Client: What surface does my nanobody cover on its target, a bacterial HicB family antitoxin from a type II toxin-antitoxin system?

Target sequence: MKYEKFLVVIEKGPKNFCAYSPDLPGVFTTGKTREETERNMLEALQLHVDGMKADGDKIPRPESSALTMMVEVPTKTEAKKRLEKDKVKPNSWPKLSSRALTSR

Starting nanobody: QVQLVESGGGLAQAGGSLRLSCAASGRTDSIDIMAWFRQPPGKEREFVAAGLWSFGITYYADSVKGRFTISRDNAKNTVYLQMNSLKPEDTAVYYCAAGRAGSGRNEELYDYWGQGTQVTVSS

A model of the two together, with the target as the first chain:
Amino acid sequence: MKYEKFLVVIEKGPKNFCAYSPDLPGVFTTGKTREETERNMLEALQLHVDGMKADGDKIPRPESSALTMMVEVPTKTEAKKRLEKDKVKPNSWPKLSSRALTSR
Amino acid sequence: QVQLVESGGGLAQAGGSLRLSCAASGRTDSIDIMAWFRQPPGKEREFVAAGLWSFGITYYADSVKGRFTISRDNAKNTVYLQMNSLKPEDTAVYYCAAGRAGSGRNEELYDYWGQGTQVTVSS
């Protein structure tokens, strides 16, 4: 049996959860818990793929990936201070400030 | 436990517009997704559009993308299908569907269905 791995995104809402896949638009579910939503999404994905195969449609290759990144969340004061420093910093480089910004 | 009632169907000229409504009543906390399907004469029922409003998700069939818009009136538990630039090929009975899951393909994921409203587009 051949399997494909589709990225599934789960979002928490005010009263429930939803799931969808960037790899397979047009399949989405909800549930009262994360676990219920995962089960519902697997079932919905399987039915969707079954329908695609029955219709002779090609199954898209799963090309999405996901990761999490740590980003510092500064105070308003720190953020403003950083932004002012960045403005000045570009002016502190030699006159060759021909970075990608000058290409178009 | 949920009742769906469509309205707004009728006769239109090609290039014209119609707006369909689907009113939901009953235990609306059991529906998170609302969708439109249509059945052209002599053909199988096909997906048109779906919305999952609390998450900002909408999805359209390729044949209607750019011409039809699905929207919701939160105050009335009503979903709309604004149909612009109508074509004779849009002639069909339009059905509202709802549930906790949805697909642009699989009707069996939708728990509740309306009885349909006829849309006829003449040349």
């Amino acid at each position: 049996m051949k399997y494909e791995k589709f990225l599934v995104v789960i979002e928490k809402g005010p009263k429930n959860f939803c799931a969808y896949s960037p790899d397979l638009p047009g399949v989405f579910t909800t549930g009262k818990t994360r676990e219920e939503t995962e089960r519902n999404m697997l079932e919905a994905l399987q039915l969707h793929v079954d329908g695609m195969k029955a219709d002779g449609d090609k199954i898209p290759r799963p090309e999405s990936s996901a990761l999490t990144m740590m980003v510092e969340v500064p105070t308003k004061t720190e953020a403003k201070k950083r932004l002012e420093k960045d403005k000045v910093k570009p002016n502190s480089w030699p006159k060759l400030s021909s970075r990608a910004l000058t290409s178009r | 436990q949920v009742q769906l009632v469509e309205s707004g169907g009728g006769l239109a000229q090609a290039g014209g517009s119609l707006r369909l409504s689907c009113a939901a009543s009953g235990r609306t906390d059991s529906i998170d997704i609302m969708a439109w399907f249509r059945q052209p004469p002599g053909k199988e029922r096909e997906f048109v559009a779906a919305g999952l409003w609390s998450f900002g998700i909408t999805y359209y069939a390729d044949s209607v993308k750019g011409r039809f818009t699905i929207s919701r009136d939160n105050a009335k538990n009503t979903v709309y299908l604004q149909m612009n630039s109508l074509k004779p090929e849009d002639t069909a009975v339009y059905y509202c569907a709802a549930g906790r899951a949805g697909s642009g393909r699989n009707e069996e994921l939708y728990d509740y269905w309306g009885q349909g409203t006829q849309v006829t587009v003449s040349s």

Consultant: It covers a sheet bearing the target's C18, Y20, F28 and T30, the adjoining loops, and a helix carrying L47 and H48. Numbering is sequential along each chain, rather than by an antibody scheme. Every structure and outcome here is computed, not measured.

Client: Do S54D and I57K in CDR2 make a better or worse binder?

Consultant: A better one, by prediction, and this becomes the current lead. Position 54 gains a steady contact, with target P14. K57 keeps isoleucine's contact with target Y20, adds C18 and forms a salt bridge with E11. Charge pairing may help, but both substitutions arrive together and the pose shifts.

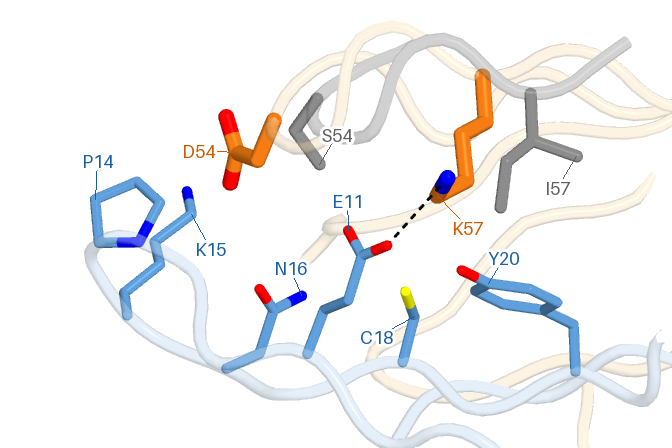
S54D and I57K near target E11, P14 and Y20, with old side chains gray, new ones orange and target residues blue. These views use one predicted model apiece and draw its polar contacts as dashes; some don't hold up in repeat predictions, and the text doesn't count them.

Client: With F55M in CDR2 and L109F in CDR3, is binding up, down or flat?

Consultant: Predicted sharply down, with no reliable docking. In the lead, F55 lies against target E11, G13 and N16 through C18, while L109 touches target N40. Losing that broad ring may hurt, though the bulkier F109 could too.

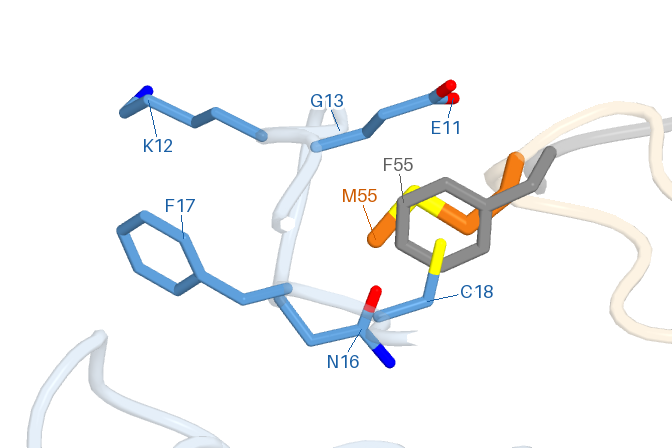
F55M beside target E11, G13 and C18.

Client: How do Y59R and R105N alter recognition?

Consultant: Predicted recognition worsens. R59 in CDR2 keeps target F28 but trades G26 for Y20. N105 in CDR3 gives up arginine's contacts with target L47 and H48, instead touching F28 and hydrogen bonding to the G26 backbone. Weaker contact with the helix is one possible cause.

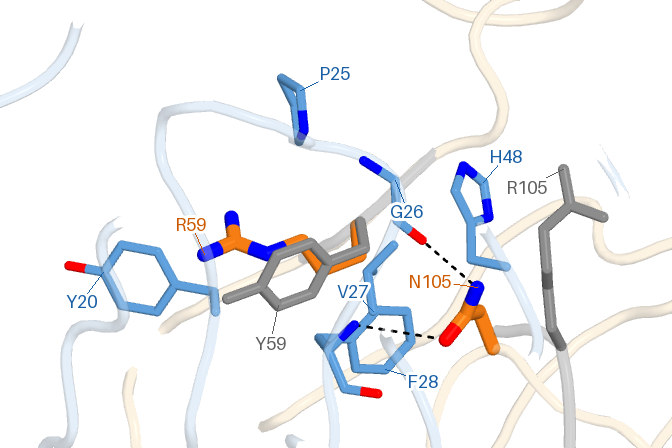
Y59R and R105N near target Y20, G26, F28 and H48.

Client: Is N106R in CDR3 likely to be harmful?

Consultant: Yes, predicted binding falls. Both side chains touch target L47, but only asparagine hydrogen bonds to E43. Binder F47 also leaves target F28, so the long arginine may disturb the wider fit.

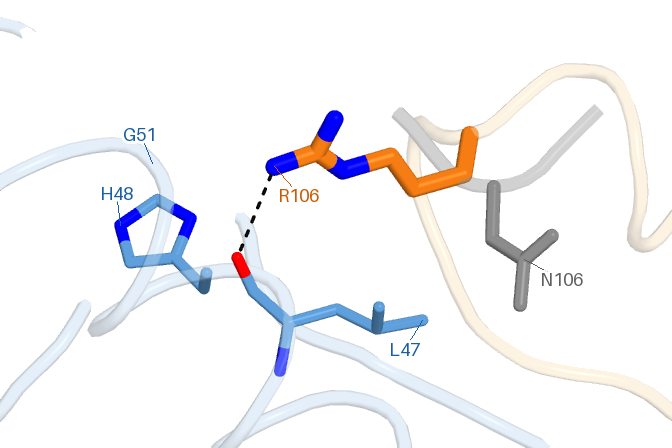
N106R near target L47 and H48.

Client: Is the variant with D32N, D54S and K57I an improvement?

Consultant: No, a predicted step backward. N32 in CDR1 exchanges a salt bridge with target K15 for hydrogen bonds to N16 and T30. S54 releases target P14, I57 cannot pair with E11, and the pose moves. The lost charge pairs may matter, but their effects are entangled.

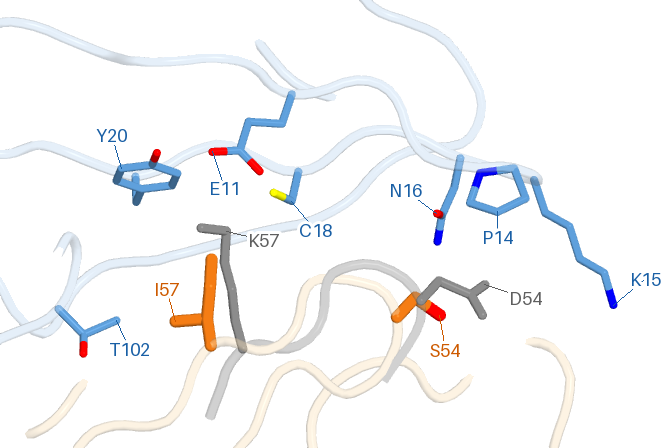
D54S and K57I near target E11, P14 and Y20.

Client: Would K57V with G102Q bind less well than the current lead?

Consultant: Yes, far less well by prediction, with no credible pose. Valine cannot make lysine's salt bridge. G102 in CDR3 bonds through its backbone to target T29 and T30, an approach a side chain might obstruct.

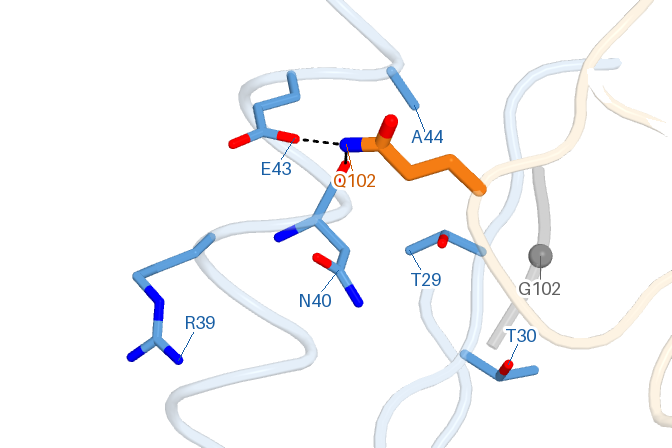
G102Q near target T29, T30 and N40.

Client: Better or worse with K57I and Y59S?

Consultant: Worse, in the model. I57 keeps target Y20 and reaches F28 and R104, but loses E11 and C18. S59 keeps target F28 but loses G26. The pose shifts, and either the missing charge or the missing ring could be responsible.

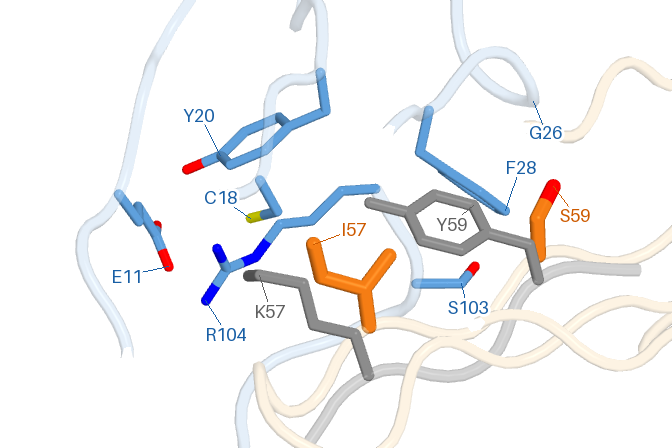
K57I and Y59S near target E11, Y20 and F28.

Client: Up, down or flat after D54P?

Consultant: Predicted down. Proline touches target P14 just as aspartate does, so that contact doesn't explain it. The pose shifts and binder L52 leaves target T30, perhaps because proline constrains CDR2.

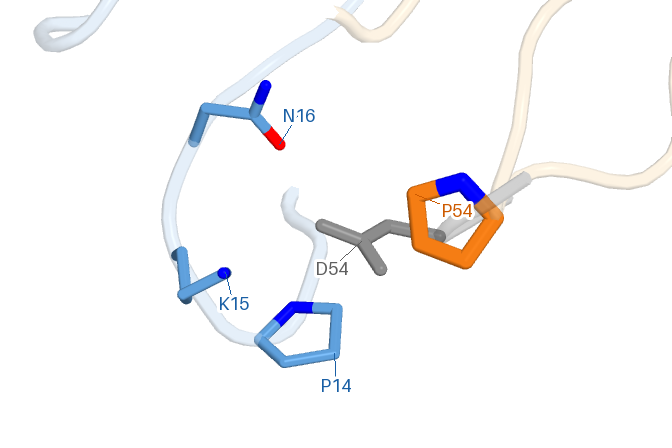
D54P near target P14, K15 and N16.

Client: What do A50G, F55Q and S103Q do to recognition?

Consultant: Predicted recognition worsens greatly, leaving no dependable pose. In the lead, A50 in CDR2 touches target F28, S103 in CDR3 bonds to that residue's backbone, and F55 covers the patch around target C18. A polar glutamine may replace the ring poorly, but no substitution is isolated.

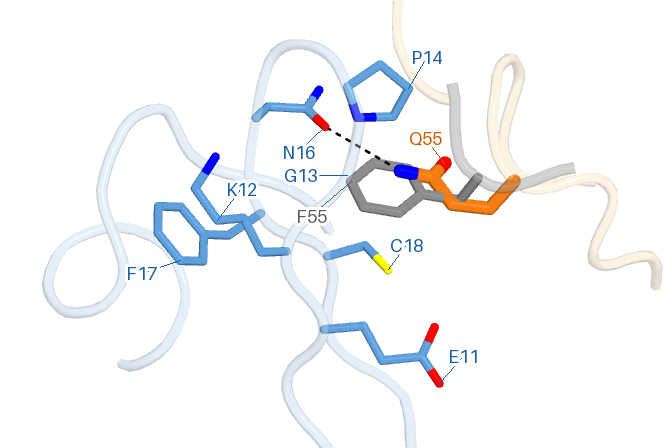
F55Q beside target G13, N16 and C18.

Client: Is R100S in CDR3 likely to hurt?

Consultant: No, it is predicted to help, and becomes the current lead. Arginine puts a positive charge beside target K32. Serine still touches that lysine, which now forms a salt bridge with binder D32. Relief of repulsion is the likely reason.

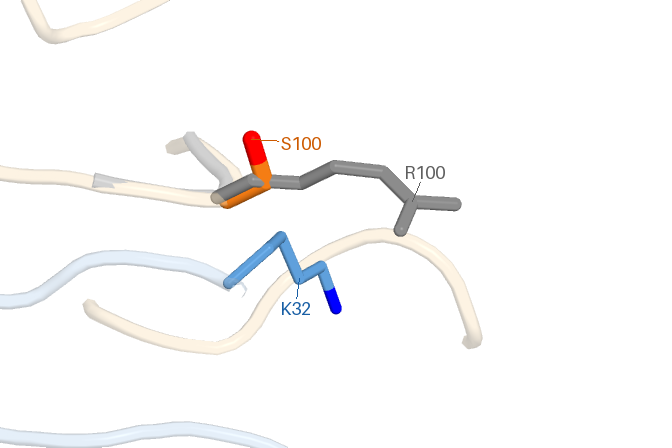
R100S beside target K32.

Client: Do D32N and D54S improve on that?

Consultant: No, they are a large predicted setback. N32 hydrogen bonds to target N16 but forfeits salt bridges with K15 and K32. S54 loses target P14 and only grazes N16. In this lead, negative charge seems to suit that lysine-bearing edge.

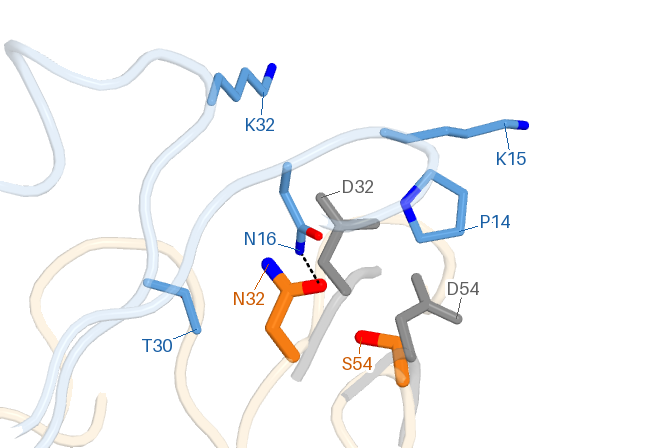
D32N and D54S near target P14, K15 and K32.

Client: Would K57L, Y59F and A101N together bind less well?

Consultant: No, they are predicted to bind better, giving the new current lead. L57 keeps target Y20 while losing E11 and C18. F59 adds target Y20 to G26 and F28. In CDR3, where alanine only brushes the surface, N101 hydrogen bonds to target N16 and T30 and rests against T30 and G31. Nonpolar packing and these bonds apparently outweigh the salt bridges lost at binder positions 32 and 57.

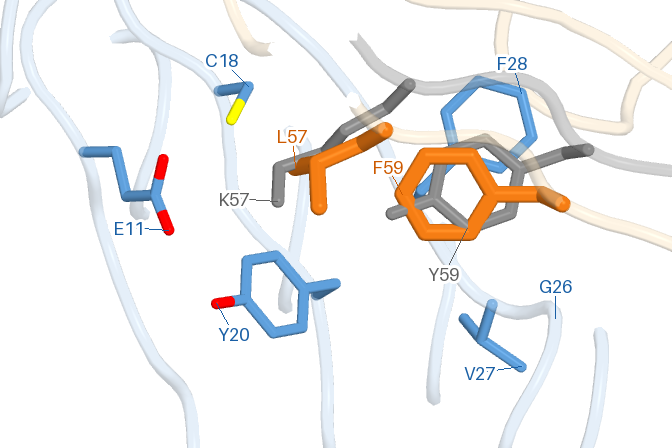
K57L and Y59F near target Y20, G26 and F28.

Client: Does N101P make a better or worse binder?

Consultant: A much worse one, by prediction. Proline touches only target K32 and cannot supply asparagine's bonds to N16 and T30. Its rigid ring may also strain the loop beside binder G102.

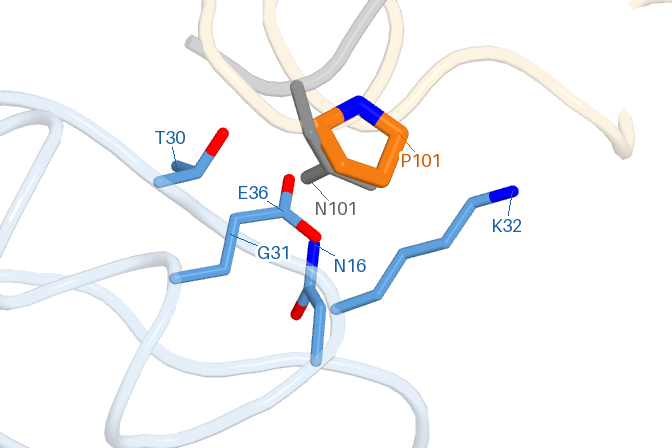
N101P near target N16, T30 and K32.

Client: Up, down or flat for F55T?

Consultant: Steeply down, as modelled. Phenylalanine spans target E11 through G13 and N16 through C18, whereas threonine reaches only C18, and the pose shifts. This single substitution suggests that the ring's broad coverage matters.

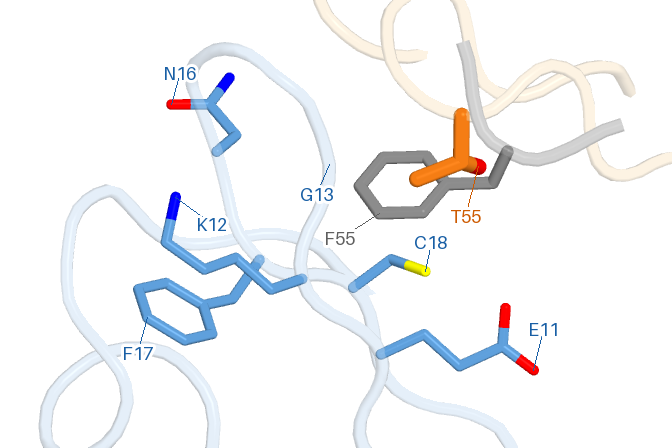
F55T beside target E11, G13, N16 and C18.

Client: How does recognition respond to L52F, F55Y and G102A?

Consultant: Predicted recognition deteriorates badly, with no trustworthy placement. In the lead, L52 in CDR2 nestles against target C18, F28 and T30, near binder F55, and G102 pairs backbones with target T30. Each substitution adds bulk, so crowding is plausible, but none can be singled out.

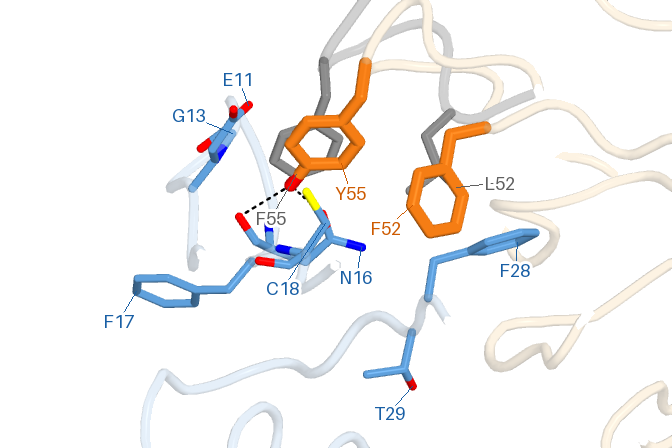
L52F and F55Y near target N16, C18 and F28.

Client: Are L52M and F55M likely to be harmful?

Consultant: Yes, severely, by prediction, and no convincing complex forms. Both original residues meet target C18. Methionine is also hydrophobic, but its flexible chain may not reproduce the shapes of leucine and phenylalanine.

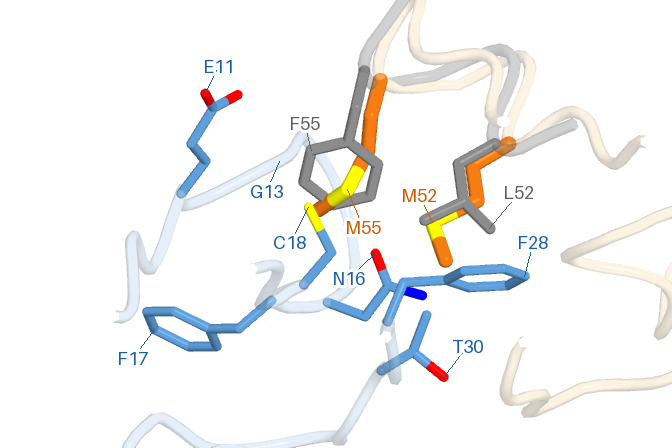
L52M and F55M near target C18, F28 and T30.

Client: Is F59Y with N101V an improvement?

Consultant: No, a predicted decline. Y59 keeps target F28 but trades Y20 and G26 for T102 as the pose shifts. V101 packs against target T30, G31 and K32 without asparagine's hydrogen bonds. Binder D32 regains its salt bridges, apparently without making up the loss.

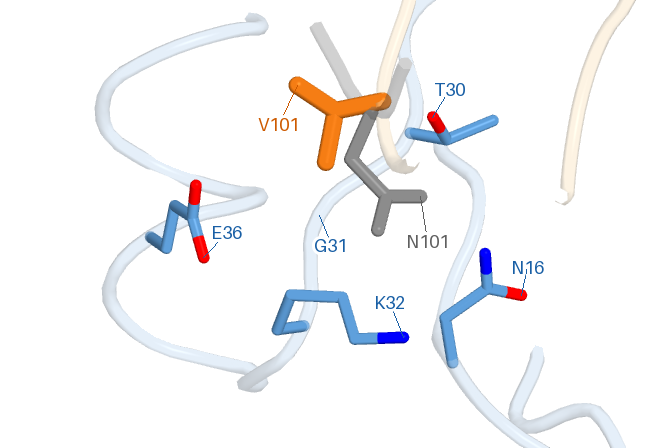
N101V near target N16, T30 and K32.

Client: Would N101A alone bind less well?

Consultant: Yes, less well in the model. Alanine loses the bonds to target N16 and T30 and only skims the surface, while binder R105 leaves target G26 and F28. This isolates a contribution from asparagine, probably through its hydrogen bonds.

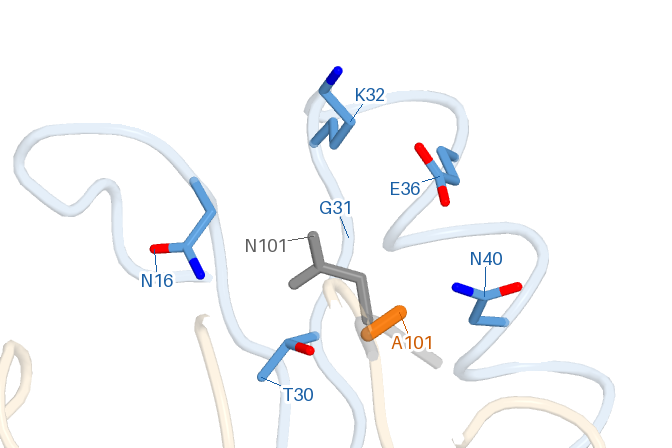
N101A near target N16, T30 and G31.

Client: Better or worse with L57T?

Consultant: Far worse, by prediction. Leucine rests against target Y20, while threonine makes no lasting contact. It is probably too short and polar for that ring.

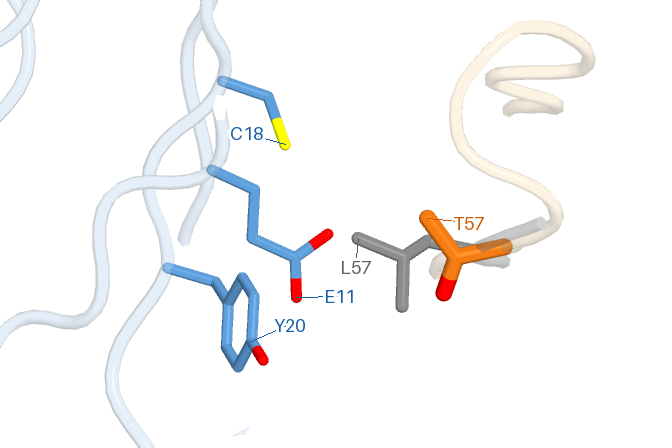
L57T near target C18 and Y20.

Client: Which design is best overall?

Consultant: The current lead, carrying S54D, I57L, Y59F, R100S and A101N. Its predicted binding is far better than the starting design's, though the modelled interface is only moderately confident.

Final sequence: QVQLVESGGGLAQAGGSLRLSCAASGRTDSIDIMAWFRQPPGKEREFVAAGLWDFGLTFYADSVKGRFTISRDNAKNTVYLQMNSLKPEDTAVYYCAAGSNGSGRNEELYDYWGQGTQVTVSS

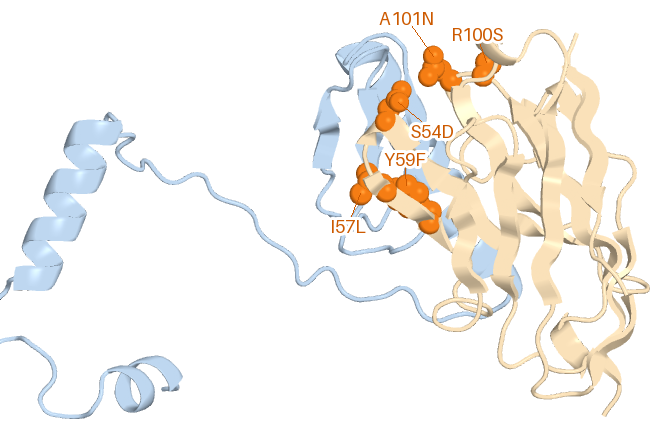
The final complex, with the target pale blue, the binder pale orange and side chains that differ from the start as orange spheres.

Client: What does this target want from a binder?

Consultant: The predictions favor nonpolar coverage of the target's sheet. Binder F55 supplies a broad ring from target E11 to C18, and every variant replacing it fares far worse. L57 reaches target Y20, while F59 and L52 join I33, F47 and A50 around target F28, though those five are never tested singly.

At the edges, they favor aspartate at binder 54, a small neutral residue at 100, and asparagine at 101 to bond with target N16 and T30. They also support keeping binder G102 for backbone pairing and N106 against target L47. They disfavor positive charge beside target K32, arginine at binder 106, proline at 54 or 101, threonine at 55 or 57, and neutralizing D32 and D54 together.